# Side-chain swaps in a minibinder against an Aeromonas DUF1911 protein

The target is a DUF1911 domain-containing protein from Aeromonas.

Target sequence: MGTSLLAGRWPQTEYRRYPLLYWQLVRYYQIELHRSRQLNLLQPHAGFDFRRMGYVAMLLALLGDRRRLMDCVALAHSAPAICPATKFIRPYFIEAFALQLTSRFLGWGPLPLGVDLAQEPLYLALLTLWDSEDVGTVGHLLTQACHLHTYGELKDPRFHRKEAIIGWWCYWPLEVLLVLRLRQWAGLPLPVVHHPLMAAPFDVLPPALEDPADVWPYEALPRHFATHYPEAPALLAQMCQPPASAAPGVWPGLRELEAVLARGIPKWPPQRGDAPTPSRKSAAKSSSTP

Starting minibinder sequence: SKVFDIEFDDSEDDENFKIFLEMALQMLVGDDDVEFDFDDNAIIELIDEGDNYRVIVETNGKKYEYKLSKEALNLLLFFLEEYEERKAS

Backbone model:
């Protein structure tokens, strides 16, 4: 996948295979987690992984796969039915933004992620204004998101893993491409984002691809569970049911955004002399993975 | 314990599985700072001692050892057995 992208083009097969394999792995791990809880065999370090689900959501949106994206976010809403909240693995800000924005796009309520997006006001602004008809404002916010991606990722381990399992994908502007895909689906104009991070092929959204019914090992997990855990398909269908539509006013609006902005926000990129000194260890909140 | 001695060829299947296995291992070992970097060979040992589940990976001149949950060991074992069955056919 990375080599073809360095040639500046969306590879027709490679970019689809890895996100779909990753989705398959993540969703069946949650089913195995649920099974272990039902059998009273849940291991101490096992937990519901919102961080990896946030990456999967961005990748599914990149693929243009709205159906699987809906299933992914619905599964995230089922986390309380899968394990206790003390076993939720918190996402970083970027994955938290991806999950909350997509939940909002789908007309659903907030997820219980344990991450306060108001601590990153740029993501609060995008969560509030992602569907604005003011293309210039959205383009400016997305340019700032590219700056944050470039600088914030290296300075604050709560923002993003610098050594994530898709480490070559940390070069990818997944949160920006997510906003562009959601605007495309909403029939809204797409801003042009003038930033080095948005160099080709990221300057255009990839076309949606047909479902590759026989991509191995994508098909192996359903076959395994059909034989060894026959309840798994029905359980997945239940856990991927859409939650109730969001109540009016559950999401922050312009008034809440203005209140947060009025408290003062660091500039991005930081001015010379204002750059934060890295002081936090990157693994402090991510050591509880399953 | 069970040992998988894998020699990846240049096929699309092996390229896909190598990358998938790197992604799966990182998720299943629960260490966000690890990055598995496979070359053309990997020796993967899955250890089940009843109360201690571990994986040992040797590849690219590096050796990794991680404690696993039972859930993680079961999924990893499944992937490796599926791969062996596919290569045998």
């Amino acid at each position: 996948m990375g080599t073809s992208l360095l040639a500046g083009r969306w590879p027709q097969t490679e970019y689809r295979r890895y996100p779909l394999l990753y989705w398959q792995l993540v969703r069946y791990y949650q089913i195995e987690l649920h099974r272990s809880r039902q059998l009273n065999l849940l291991q101490p370090h096992a937990g519901f992984d919102f961080r990896r689900m946030g990456y999967v959501a961005m990748l599914l949106a990149l693929l243009g796969d709205r159906r699987r994206l809906m299933d992914c976010v619905a599964l995230a809403h089922s986390a309380p039915a899968i394990c206790p909240a003390t076993k939720f693995i918190r996402p970083y800000f970027i994955e938290a933004f991806a999950l909350q924005l997509t939940s909002r796009f789908l007309g659903w309520g907030p997820l219980p992620l344990g991450v306060d997006l108001a601590q990153e006001p740029l993501y609060l602004a995008l969560l509030t204004l992602w569907d604005s008809e003011d293309v210039g404002t959205v383009g400016h916010l997305l340019t700032q998101a590219c700056h944050l991606h470039t600088y914030g990722e290296l300075k604050d381990p709560r923002f993003h893993r610098k050594e994530a399992i898709i480490g070559w994908w940390c070069y990818w502007p997944l949160e920006v491409l997510l906003v562009l895909r959601l605007r495309q689906w909403a029939g809204l104009p797409l801003p042009v984002v003038h930033h080095p991070l948005m160099a080709a092929p990221f300057d255009v959204l990839p076309p949606a691809l047909e479902d590759p019914a026989d991509v191995w090992p994508y098909e192996a997990l359903p076959r395994h569970f059909a034989t060894h855990y026959p309840e798994a398909p029905a359980l997945l269908a239940q856990m991927c049911q859409p939650p109730a539509s969001a109540a009016p006013g559950v999401w922050p609006g312009l008034r809440e955004l203005e209140a947060v902005l009025a408290r003062g926000i660091p500039k991005w990129p930081p001015q010379r002399g204002d750059a934060p000194t890295p002081s936090r260890k990157s693994a402090a909140k991510s050591s509880s993975t399953p | 314990s069970k040992v998988f001695d894998i020699e990846f060829d240049d096929s699309e299947d092996d390229e896909n599985f190598k990358i998938f296995l790197e992604m799966a291992l990182q998720m299943l070992v629960g260490d966000d700072d690890v990055e598995f970097d496979f070359d053309d060979n990997a020796i993967i040992e899955l250890i089940d001692e009843g109360d201690n589940y571990r994986v040992i990976v040797e590849t690219n001149g590096k050796k990794y050892e991680y404690k696993l949950s039972k859930e993680a060991l079961n999924l990893l074992l499944f992937f490796l057995e599926e791969y062996e069955e596919r290569k045998a056919s």

All structures and binding outcomes here are computed predictions rather than measurements.

## The loop and the two helices

Step 1 swaps binder D33 for tryptophan. The D33W variant's affinity is estimated to be close to that of the incumbent, the best design so far, which is at present the starting sequence. D33 sits in a loop with no steady partner. W33 rests against target G167, the pose shifts, and binder I19 picks up target M1. These added contacts bring no evident benefit, and the swap is not kept.

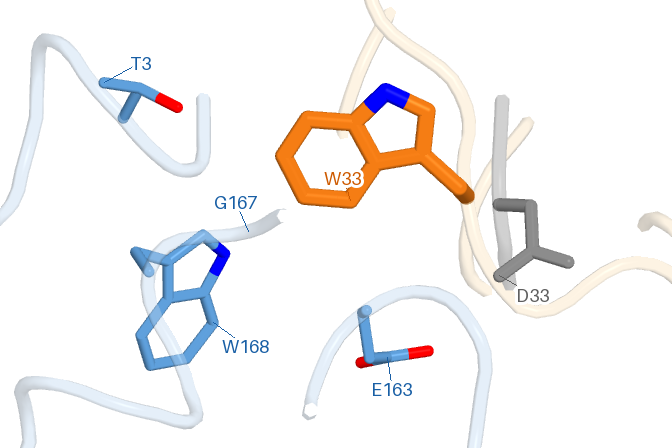
D33W near target E163, G167 and W168, with the old binder laid onto the new pose, the old side chain in gray, the new one in orange and target residues in blue. These views use one predicted model apiece and draw its polar contacts as dashes; some don't hold up in repeat predictions, and the text doesn't count them.

Step 2 combines N16M in the binder's first helix with L75Y and F79M in its second. Together they are predicted to leave binding about unchanged. N16 only grazes target R17 and L21, whereas M16 lies against both and Y18. Y75 trades target Y29 for L25, L221 and F225, while M79 loses the phenylalanine's hold on target L25 and L221. Gains and losses may cancel in the shifted pose. The incumbent stays.

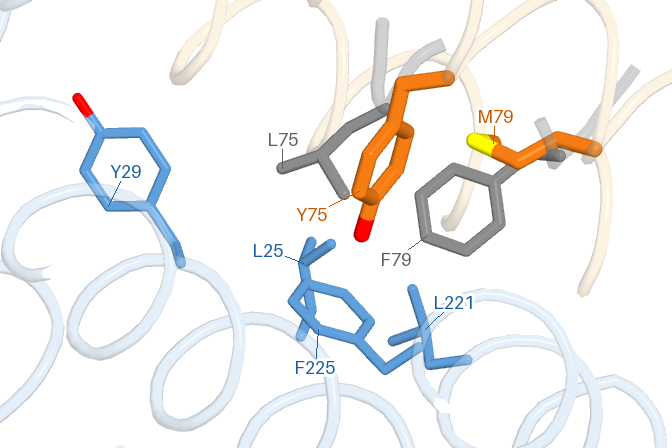
L75Y and F79M with target L25, Y29, L221 and F225.

Step 3 tries D33G in the loop. It would seem that this leaves predicted affinity where it was. Neither aspartate nor glycine holds a steady contact, although the pose moves so that binder M27 meets target Y22 and binder S69 meets target A46. Removing the charge and freeing the backbone appear to matter little, and D33 remains.

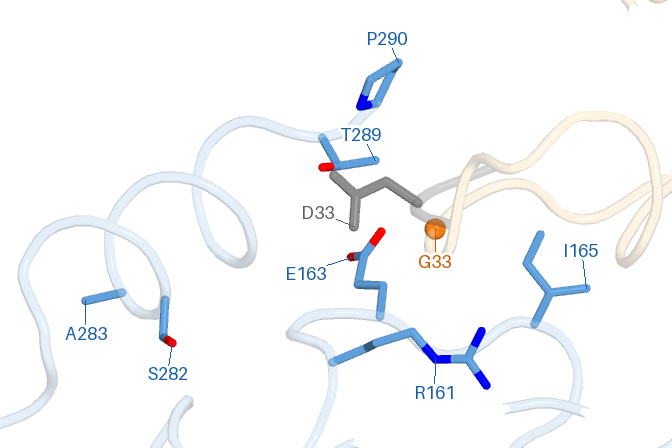
D33G with nearby target residues including R161, E163 and I165.

Step 4 evaluates Q26N, D32E and E71Q. This binder is expected to bind about as strongly as the incumbent. The pose shifts, and position 26 in the first helix exchanges packing against target I165 for a backbone hydrogen bond with target R52. Loop residue E32 preserves the salt bridge to target R51. In the second helix, Q71 hydrogen-bonds to target E32 but gives up target S36. None of these conservative swaps is carried forward.

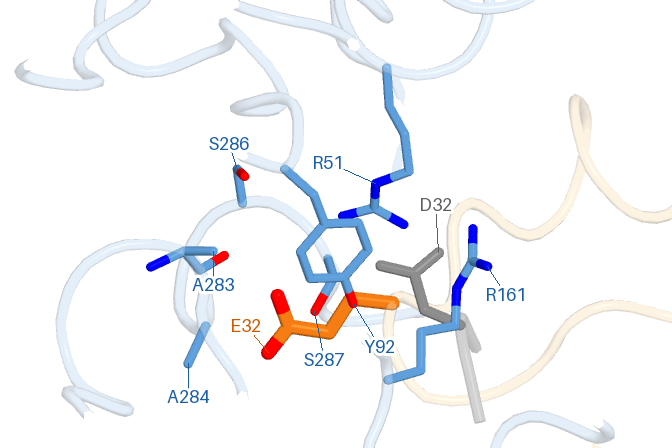
D32E with target residues including R51, Y92 and R161.

## Polar positions and the first helix

Step 5 makes E12A in the first helix. The variant's affinity is estimated to be near the incumbent's. Alanine removes a salt bridge to target R17 and offers no contact in return. The ion pair therefore seems to contribute little, as is common when water competes for both charges. The incumbent keeps E12.

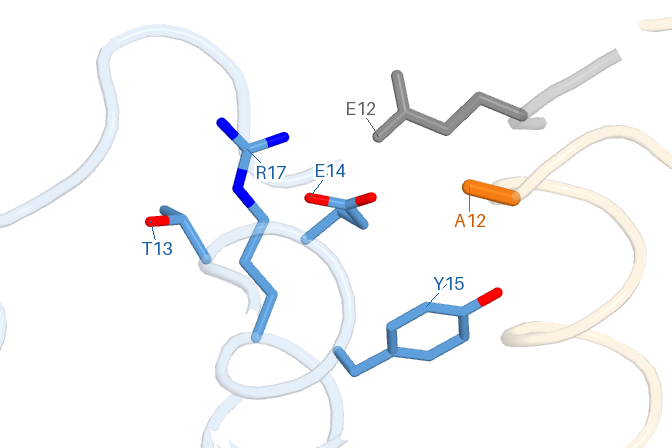
E12A beside target T13, E14, Y15 and R17.

Step 6 is D31E, which leaves modelled binding essentially unchanged. The swap lengthens an acidic loop side chain by one carbon. The pose shifts, but neither version settles against the target, so the extra reach apparently finds nothing useful. D31 stays.

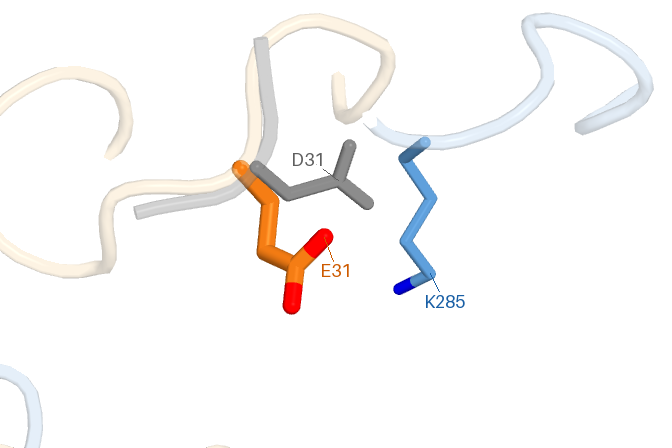
D31E with target K285.

Step 7 brings together M23W, Q26Y and D32A. Predicted affinity would seem to stay where it was. In the first helix, W23 keeps the methionine's contact with target Y22 and spreads over L25, V26, R52 and I165, while Y26 moves from target I165 to R52. In the loop, A32 loses the salt bridge to target R51. The pose shifts, bringing binder L75 against target H224. Broader aromatic packing may offset the lost charge pair, but the effects cannot be separated, and the set is dropped.

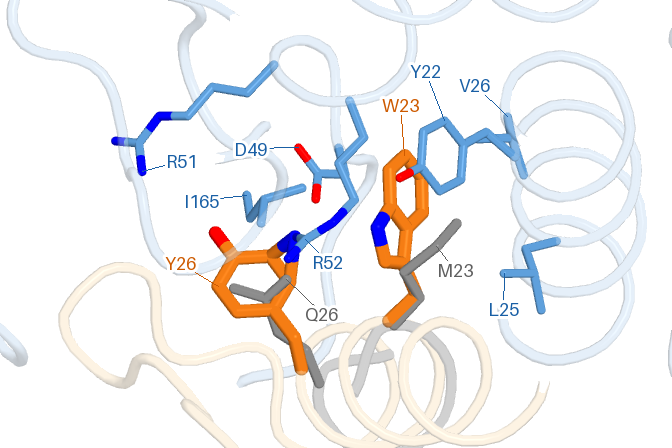
M23W and Q26Y among target residues including Y22, L25, V26, R52 and I165, with the old binder laid onto the new pose.

Step 8 evaluates F20N in the first helix. This binder is computed to bind about as strongly as the incumbent. F20 lies against target L21, L25 and P217, whereas the small, polar N20 just brushes target L21 and Y218. As the pose adjusts, binder F78 and E82 reach target P217, binder F79 leaves target L221, and binder E12 nears the like-charged target E14. The new packing may compensate for the missing ring. F20 is retained.

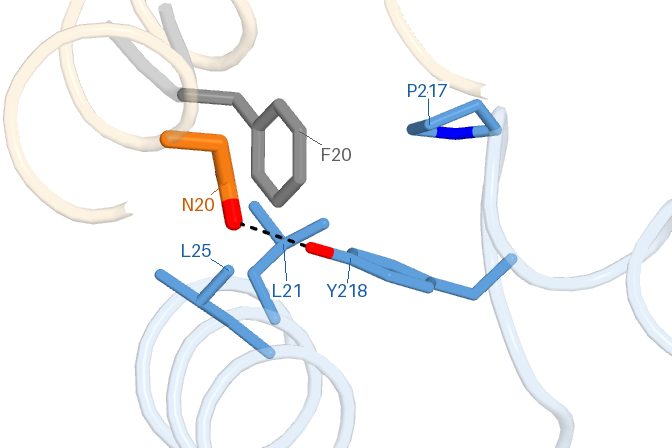
F20N with target L21, L25, P217 and Y218.

Step 9 tries F20W at the same position. The variant's estimated affinity is close to the incumbent's. In a shifted pose, the larger ring still touches target L21 and P217 but no longer L25. Since asparagine and tryptophan both fare like phenylalanine, position 20 appears tolerant despite its hydrophobic surroundings. The incumbent stands.

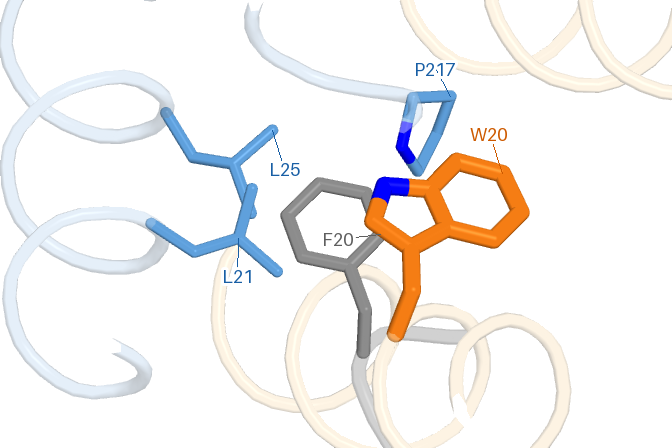
F20W with target L21, L25 and P217.

## The first helix and its adjoining loop

Step 10 is D32M, predicted to leave binding much as it is. The salt bridge to target R51 disappears, the pose shifts, and methionine settles against target R52, Y55 and W169. Taken with the glutamate and alanine tried here in combinations, this suggests that the loop does not depend on a negative charge at position 32. The swap is not adopted.

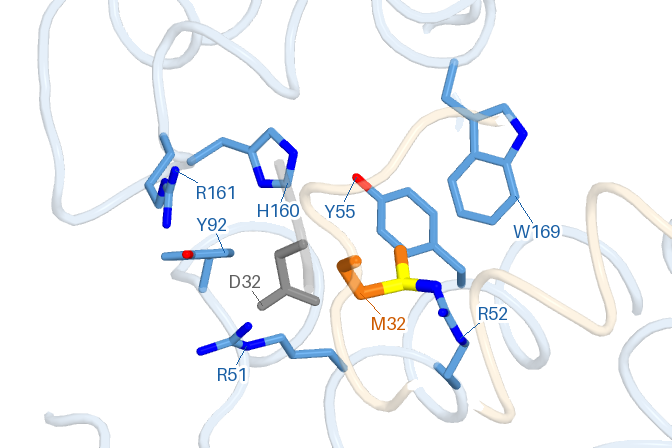
D32M with target residues including R51, R52, Y55 and W169.

Step 11 makes L28W in the first helix. It would seem that this leaves computed affinity where it was. Leucine leans on target Y29, and tryptophan keeps that contact while adding target L25. There is evidently room for a larger hydrophobic group, but no clear reward for it, so L28 remains.

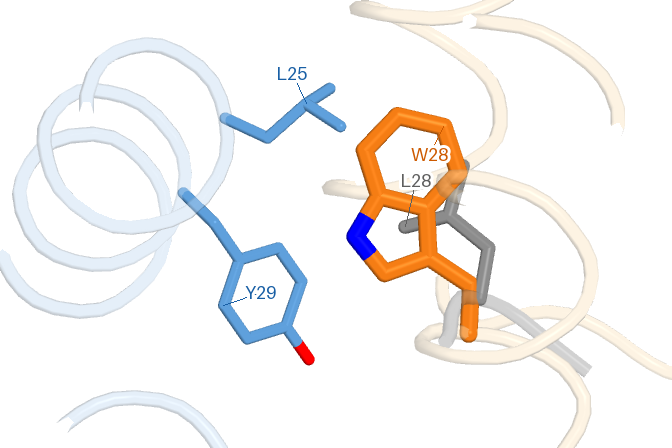
L28W beside target L25 and Y29.

Step 12 evaluates D33S. This binder is expected to bind about as well as the incumbent. Serine, like the aspartate it replaces, has no lasting contact with the target. Tryptophan, glycine and serine all give similar results here, which suggests that this loop position has little influence on binding. D33 stays.

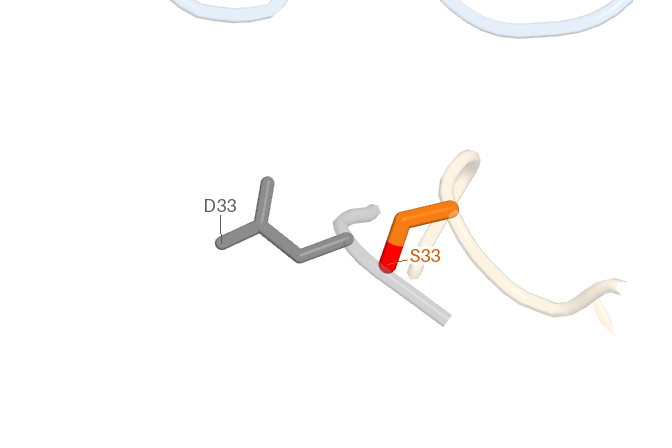
D33S, with the old binder laid onto the new pose and no target residue close enough to draw.

Step 13 tries M27F in the first helix. The variant's affinity is estimated to be higher than the incumbent's. M27 sits against target L25, V26, Y29 and R52, and F27 against target Y22, L25, V26 and R52. The pose shifts and other binder residues gain partners: F17 meets target P217, M23 meets target L21, and Q26 forms a backbone hydrogen bond with target R52. A flat, rigid ring may fit this largely hydrophobic patch better than flexible methionine, helping to seat the whole helix. The M27F design becomes the incumbent.

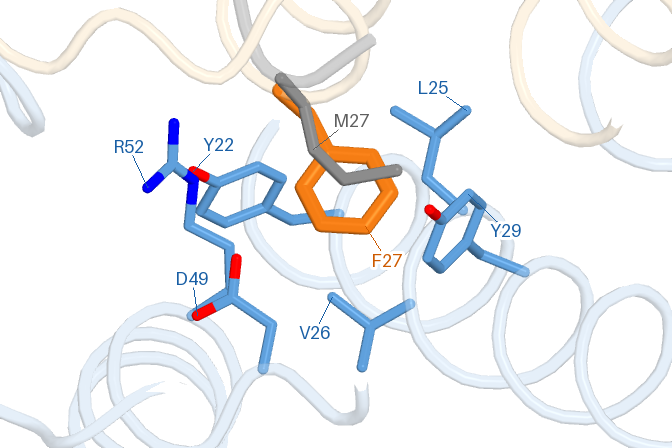
M27F among target Y22, L25, V26, Y29, D49 and R52.

## The second helix and the contacts around target W216

Step 14 adds E71Q, L73F and F78S, all in the second helix. Together they strengthen predicted binding. In the incumbent, E71 lies against target Y29, E32 and L33 and hydrogen-bonds to target S36. Q71 instead hydrogen-bonds to target E32 as it rests against it, plausibly relieving repulsion between two acids. Position 73 has no steady contact before or after. F78 covers target A220, L221 and H224, whereas the small S78 hydrogen-bonds to target H224 and H228.

The pose also shifts: binder L75 trades target Y29 for H224, and binder F79 trades target L25 for P217 and A220. No single swap can take the credit, and E71Q was also in the step 4 set, which brought no gain. All three join F27 in the new incumbent.

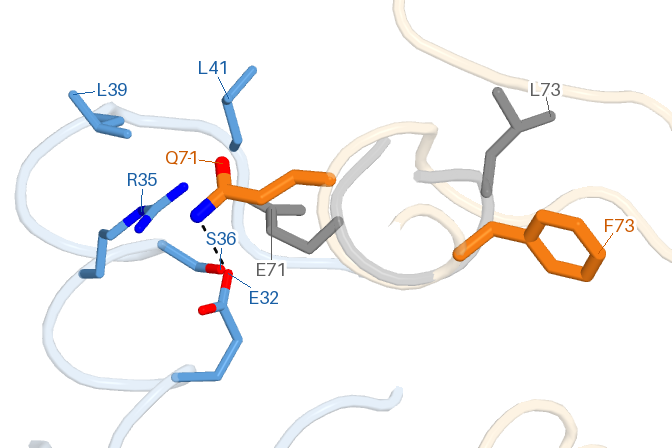
E71Q and L73F with target E32, R35, S36, L39 and L41, the old binder laid onto the new pose.

Step 15 makes D13E in the first helix. It would seem that this leaves predicted affinity higher. Both aspartate and glutamate rest against target W216, so the contacts do not explain the gain. Glutamate is generally more comfortable in a helix, and its extra methylene might lie better along the indole ring, but both ideas are conjecture. E13 is carried forward.

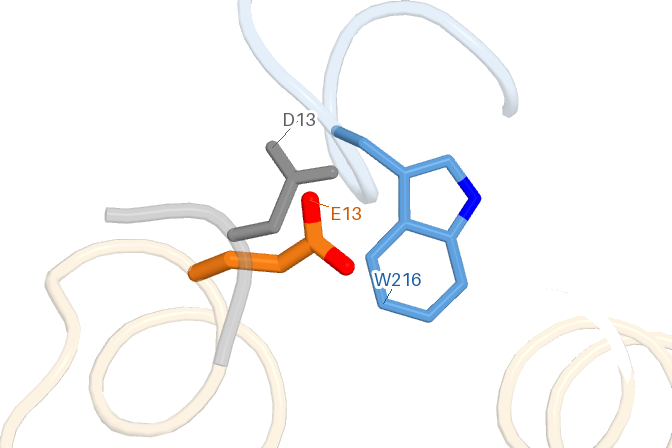
D13E beside target W216.

Step 16 evaluates A72D in the second helix. This binder is predicted to bind far more weakly than the incumbent. A72 only skims target Y29 and E32, while D72 puts a negative charge close to that same glutamate. The pose shifts: binder L28 loses target Y29 and binder Q71 loses target R35, although binder L75 gains target H228. Repulsion between the carboxylates is a likely cause, perhaps compounded by aspartate's poor helix propensity. The swap is discarded.

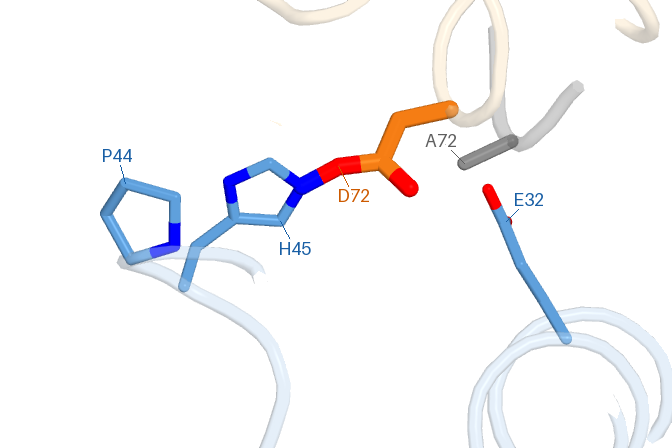
A72D with target E32, P44 and H45.

## The whole interface

The best design overall is the incumbent from step 15, carrying D13E, M27F, E71Q, L73F and F78S. It is predicted to bind far better than the starting design, and its interface is modelled with confidence.

Final sequence: SKVFDIEFDDSEEDENFKIFLEMALQFLVGDDDVEFDFDDNAIIELIDEGDNYRVIVETNGKKYEYKLSKQAFNLLLSFLEEYEERKAS

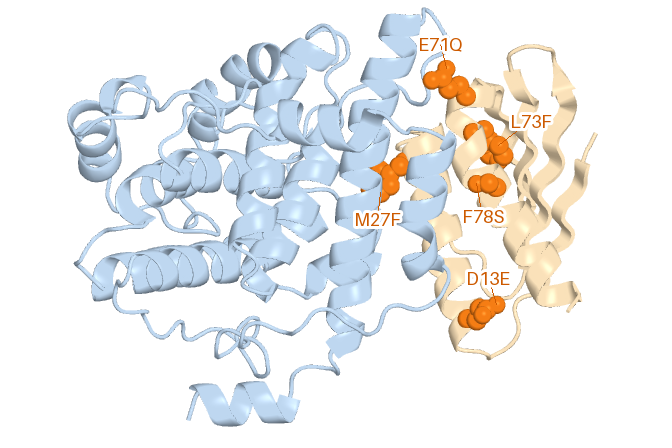
The final complex, with the target in pale blue, the binder in pale orange and the side chains that differ from the start as orange spheres.

The predictions favor a binder that lays two helices across the target's hydrophobic helical surface. On the first helix, I19, F20, M23, F27 and L28 cover the target stretch from Y18 to Y29. The clearest preference is for phenylalanine over methionine at position 27. Bulk alone is not rewarded, since tryptophan at 20 or 28, or at 23 in combination, gives no clear gain. Target W216 is met by binder E13, F17, E82, Y83 and R86, with glutamate preferred to aspartate at 13.

On the second helix, the favored design uses hydrophobic L75 and F79 against the target surface around H224, and acidic E82 against target R223. Neutral Q71, aromatic F73 and a small hydrogen-bonding S78 facing target H224 and H228 are supported only as a set. Binder loop positions 31 to 33 tolerate the swaps tried, and the salt bridges from binder E12 and D32 each appear dispensable in the starting design. The predictions favor keeping position 72 small and uncharged, and above all avoiding an acid there, next to target E32.